The binder covered a patch of DNA damage-inducible protein I where a helix, the edge of a sheet and neighbouring loops came together, mixing aromatic and aliphatic side chains with charged ones. It was a 91-residue minibinder that met this surface with its second and third helices.

Target sequence: MKIELTIDRMKKLPDGALPALESELLKRLSKQFDDCQLTIKRASNDGLTVFGGDKKEVEHILQETWESADEWFY

Starting binder: NARAFFERLLKNDRNGFWQAIQIALEAMLKLIALIRRRRDRRDRERFRRKLDRVKDIVRKAWEAYRQGDIDEDAIREYIRELEEFLAELEQ

This is the structural model for those sequences.
């Protein structure tokens, strides 16, 4: 499964936030899917693209990751 | 050109929601960094209350998105609130 996530405001995030987000997302995705590849990029427009998997399941993981940011970014 | 039509539908759905979610992420991460750096417990509690407010916005936006029932005006209002909040943090 290949996942492309767009973070338009990447340069505005606090130091260390992007690596922490990438690590946490890969951790949660790997619990549910085999052979996950995650690419975070600054390209405008798409938000989230999922190849070879269920986009709604990935969106649910994203929602939980966003809502729990104080658990993985400290 | 079915691919182009489909991509326009996705972008229309994404135009406000993903923008709000991106702004909310920035706000949450900056608040967490501020809370971690503050020694004054009143300041940490104040920032934690703001974090809880941003989390509520995130939850409501995702719920509307999953129901397929996005209100563009509500999303624009969320974005304005988040942008004002970010401006306050930069003081």
């Amino acid at each position: 499964m290949k996942i492309e996530l767009t973070i338009d405001r990447m340069k505005k995030l606090p130091d260390g936030a992007l690596p922490a987000l990438e690590s946490e997302l890969l951790k949660r995705l790997s619990k549910q899917f085999d052979d996950c590849q995650l690419t975070i990029k600054r390209a405008s427009n798409d938000g989230l693209t999922v190849f070879g998997g269920d986009k709604k399941e990935v969106e649910h993981i994203l929602q939980e990751t966003w809502e729990s940011a104080d658990e993985w970014f400290y | 050109n079915a691919r182009a039509f489909f991509e326009r539908l996705l972008k229309n759905d994404r135009n406000g929601f993903w923008q709000a979610i991106q702004i909310a992420l920035e706000a949450m991460l900056k608040l967490i960094a501020l809370i971690r750096r503050r020694r004054d417990r009143r300041d940490r509690e104040r920032f934690r209350r703001k974090l809880d407010r941003v989390k509520d916005i995130v939850r409501k936006a995702w719920e509307a998105y999953r129901q397929g029932d996005i209100d563009e005006d509500a999303i624009r209002e969320y974005i304005r609130e988040l942008e004002e909040f970010l401006a306050e943090l930069e003081q």

Every structure and every shift in binding described here came from computation, not from experiment. Each round made one change to the incumbent, the best design up to that point.

Per the model, R to N at position 66, in helix 3, probably left recognition of the target intact. Asparagine kept arginine's hydrogen bond to the target's Q63, suggesting that a neutral amide could do the same job. The incumbent stayed.

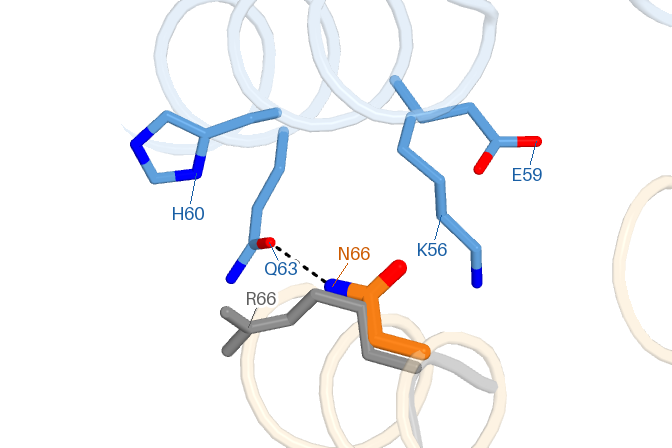
R to N at position 66 near the target's E59, H60 and Q63, with the old side chain gray, the new one orange and target residues blue. Each close-up shows one of several predicted models, with close polar atoms joined by dashes; a bond that most other predictions lack is treated as absent in the text.

With L to D at position 29, in helix 2, the binder was predicted to grip far worse, and the change was dropped. Leucine had nestled against the target's L13, P14, W72 and F73, whereas the variant had no reliable placement. Burying a carboxylate among such nonpolar groups was probably too costly.

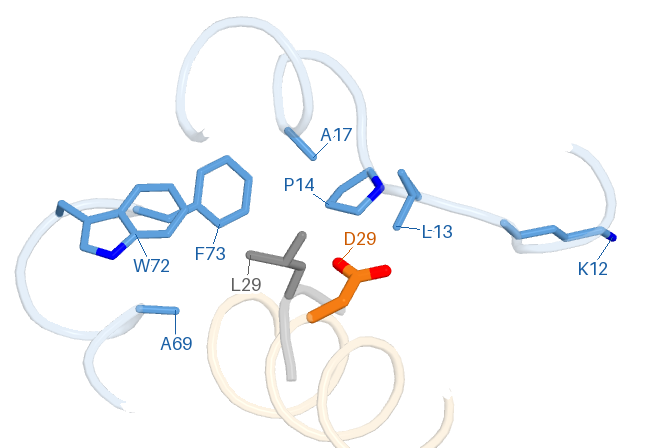
L to D at position 29, with the target's L13, P14, W72 and F73.

For K to N at position 30, predicted affinity stayed about level. Lysine had rested on the target's P14; asparagine instead hydrogen-bonded to the backbone of the target's K12. Other helix 2 contacts came and went, apparently evening out, and lysine was kept.

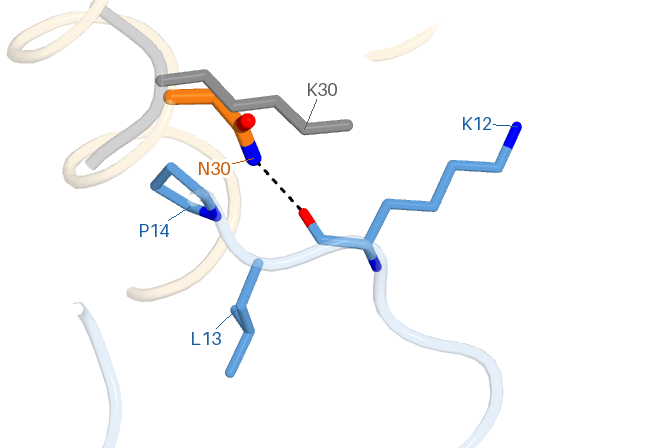
K to N at position 30, with the target's K12, L13 and P14.

In the next round, Y to W at position 65 probably impaired recognition severely, by the model's estimate. This helix 3 tyrosine had both leaned on and hydrogen-bonded to the target's E59. Tryptophan, bulkier and lacking the hydroxyl, perhaps could not reproduce that geometry. It gave no trustworthy complex and was discarded.

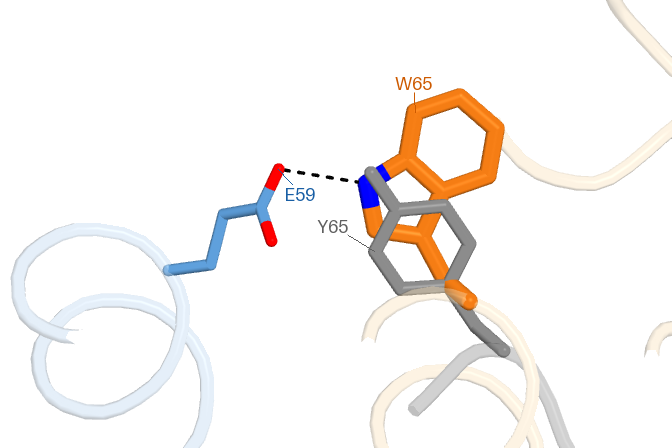
Y to W at position 65, with the target's E59.

With L to V at position 25, the predicted grip was far weaker. Leucine had reached from helix 2 to the target's W66, and with valine the model found no convincing arrangement. A shorter, beta-branched side chain may have left a gap and suited the helix less well. Leucine stayed.

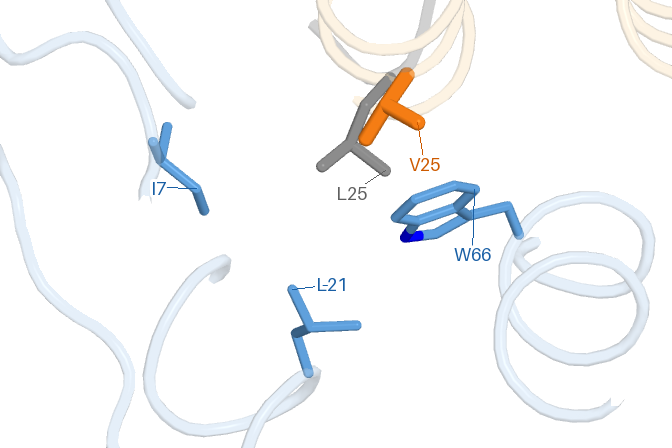
L to V at position 25, with the target's I7, L21 and W66.

For Q to P at position 22, computed affinity fell steeply, leaving the incumbent in place. Glutamine had hydrogen-bonded to the backbone of the target's T6 and touched its I7 and R9. Proline cannot donate that bond and tends to kink helices, either of which could explain why the variant's docking was uncertain.

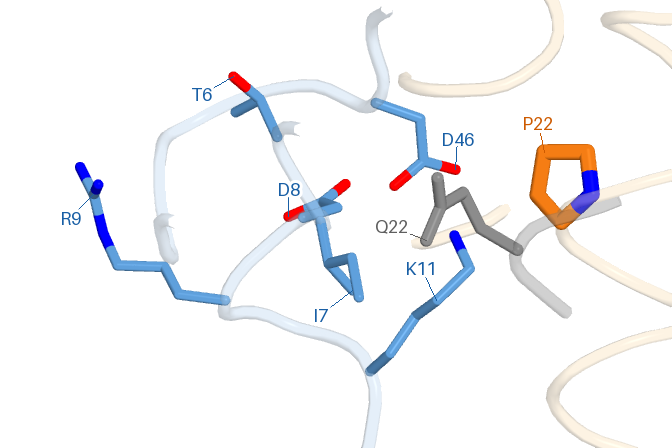
Q to P at position 22, with the target's T6, I7, R9 and D46.

The model indicated that E to R at position 83 probably impaired recognition, and it was not kept. Neither side chain on helix 4 held a lasting target contact. However, the binder's Q22 traded the target's T6 and I7 for K11 and D46, and the binder's I23 left the target's R9. The charge reversal may have acted indirectly on this positively charged region.

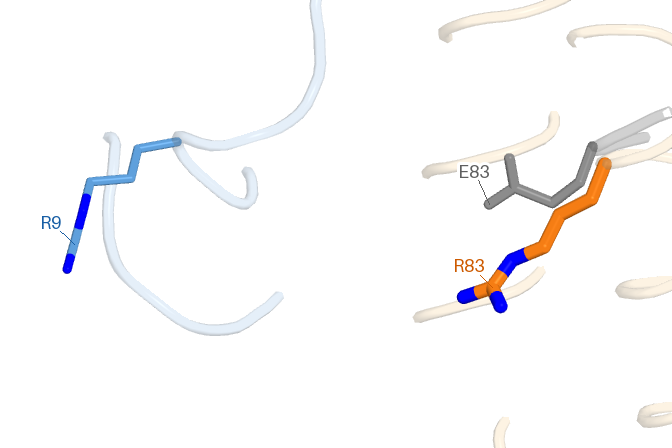
E to R at position 83, with the target's R9.

With L to W at position 25, the binder was expected to hold on less well. Tryptophan still met the target's W66 and also reached its I7, L13, L18 and L21, but hydrogen bonds from the binder's I21 and Q22 disappeared. The large ring may have displaced helix 2. Taken with valine, this suggested a site sized for leucine, which remained.

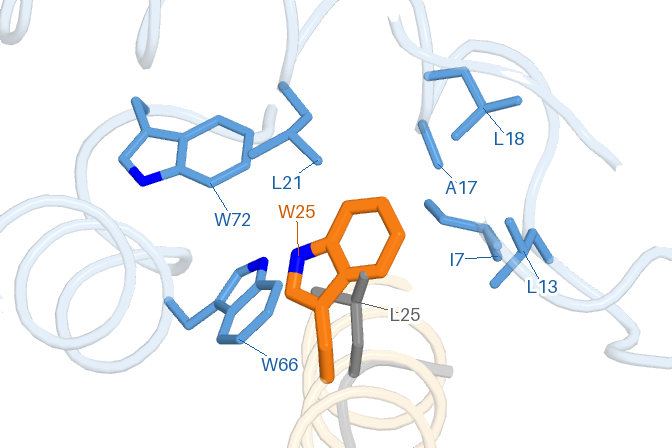
L to W at position 25, with the target's I7, L13, L18, L21 and W66.

For W to F at position 62, predicted affinity rose, making this variant the incumbent. Tryptophan had lain across the target's E59, L62 and Q63, while phenylalanine rested on Q63 alone. Further along helix 3, the binder's K55 gained packing and a hydrogen bond to the backbone of the target's E67. The smaller ring may have let the helices settle together.

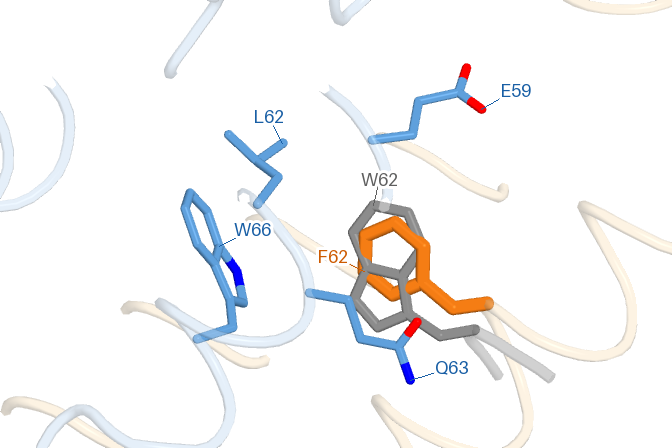
W to F at position 62, with the target's E59, L62, Q63 and W66.

According to the model, W to E at position 18 probably did severe harm to recognition. This helix 2 tryptophan had covered the target's G47, L48 and L62; with glutamate, no dependable binding mode emerged. Replacing a broad nonpolar face with negative charge near the target's D46 and E59 was the likely trouble. Tryptophan was retained.

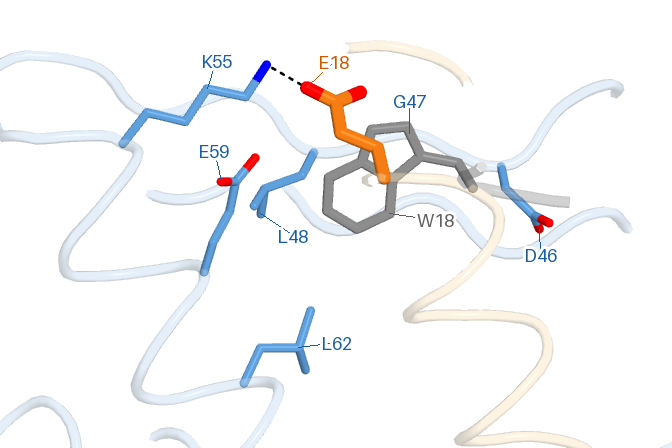
W to E at position 18, with the target's D46, G47, L48, E59 and L62.

With R to D at position 66, the modelled grip was much worse, so arginine stayed. Where arginine had hydrogen-bonded to the target's Q63, aspartate put negative charge close to the target's E59. Since similarly sized asparagine had been tolerated, repulsion seemed a better explanation than lost length.

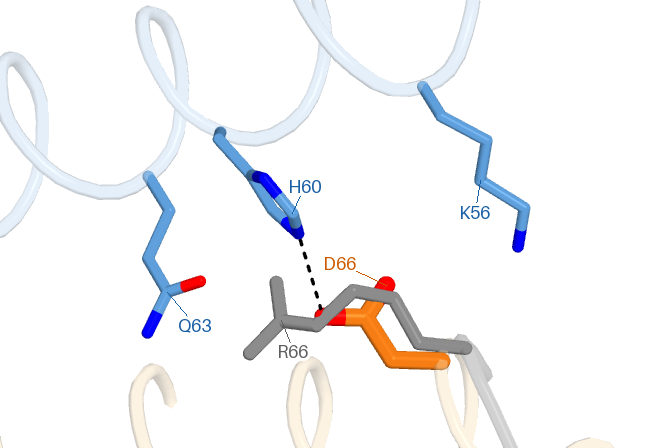
R to D at position 66, with the target's K56, H60 and Q63.

For F to P at position 5, expected affinity was roughly unchanged, and the incumbent stood. Neither residue engaged the target steadily. Proline was probably tolerated because this position lay near the start of helix 1, away from the interface.

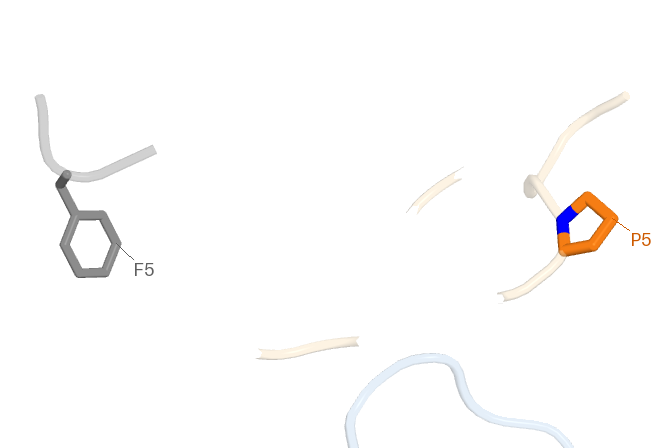
F to P at position 5, with the old binder laid onto the new pose and no target residue close enough to draw.

Per the model, K to R at position 30 probably enhanced recognition, and it was carried forward alongside F62. Arginine lay against the target's P14 as lysine had, and the binder's A33 now touched that proline too. The broader side chain may have seated this stretch of helix 2 more snugly.

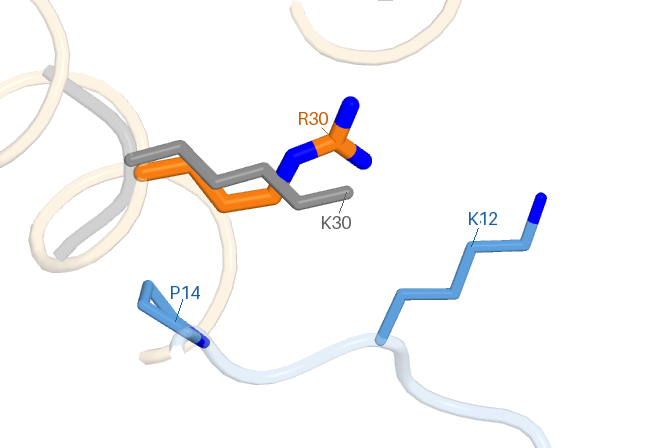
K to R at position 30, with the target's K12 and P14.

With A to S at position 24, the binder was predicted to grip better, and serine joined the incumbent. Neither alanine nor serine at this helix 2 position made a persistent target contact, so the contacts did not explain the gain.

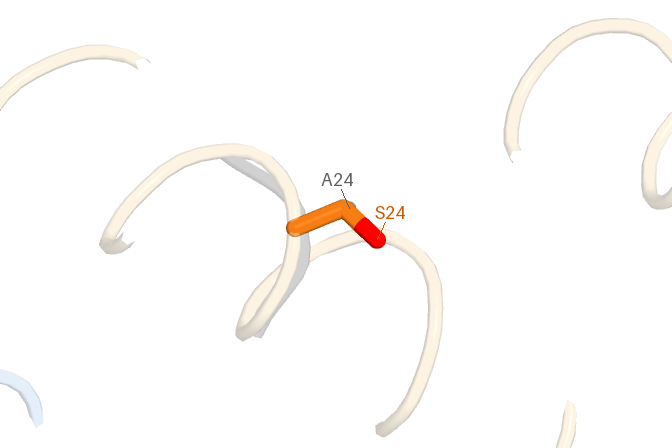
A to S at position 24, with no target residue close enough to draw.

For I to L at position 21, predicted affinity dropped sharply, and isoleucine was kept. The backbone hydrogen bond from this helix 2 position to the target's W66 survived, but side-chain packing on that ring did not. The binder's W18 also lost touch with the target's E59, although the binder's R66 gained a hydrogen bond to the target's H60. Isoleucine's branching apparently fitted where its isomer's did not.

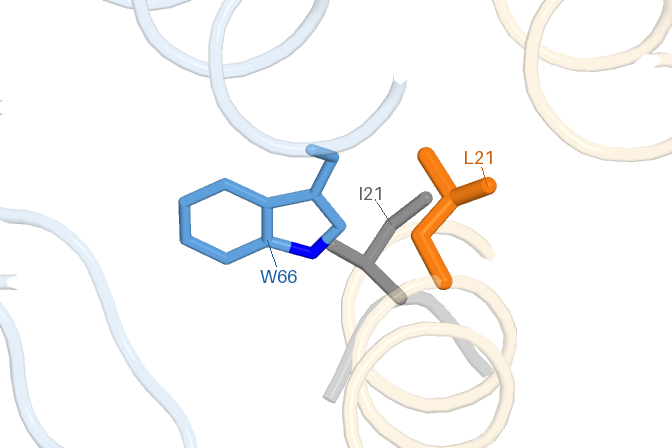
I to L at position 21, with the target's W66.

In the model, L to Y at position 51, in helix 3, probably left recognition much as it was. Tyrosine kept leucine's packing on the target's D70 and added hydrogen bonds to its side chain and backbone. Meanwhile the binder's K55 lost its salt bridge to D70, and the binder's M28 left the target's W66. The gains and losses seemed to cancel, and leucine stayed.

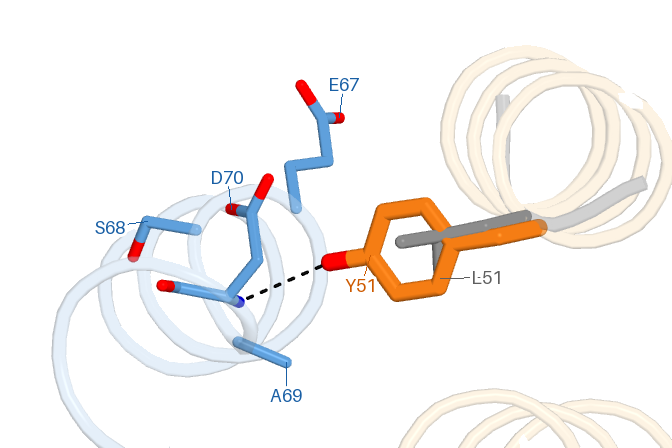
L to Y at position 51, with the target's E67, A69 and D70.

The best design overall combined W to F at position 62, K to R at position 30 and A to S at position 24. It was predicted to bind far better than the starting design, with a confidently modelled interface.

Final binder: NARAFFERLLKNDRNGFWQAIQISLEAMLRLIALIRRRRDRRDRERFRRKLDRVKDIVRKAFEAYRQGDIDEDAIREYIRELEEFLAELEQ

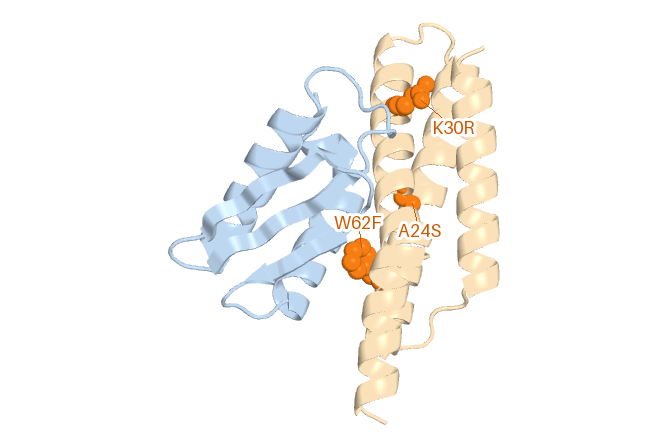
The whole final complex, with the target pale blue, the binder pale orange and side chains that differ from the start as orange spheres.

For this target, the predictions favored closely fitted nonpolar side chains at the center of the interface. The binder's I21 and L25 met the target's W66, supported by its own untested M28 and V58. The binder's W18 covered the target's G47, L48 and L62, and the binder's L29 met the target's P14, W72 and F73. Shape counted for more than the number of neighbours: leucine beat both valine and tryptophan at binder position 25, and phenylalanine beat tryptophan at 62.

Around the rim, the predictions favored polar partners: the binder's Q22 for the target's T6 backbone, Y65 for the target's E59, and arginine or asparagine at 66 for the target's Q63. Arginine was preferred at binder position 30, against the target's P14, and serine at 24, for reasons unclear. The binder's R48 and K55 paired with the target's D70, and its E90 with the target's K12, though none was varied. The things to avoid in the binder, by these predictions, were acidic residues at 18, 29 or 66, proline at 22, tryptophan at 65, leucine at 21 and arginine at 83.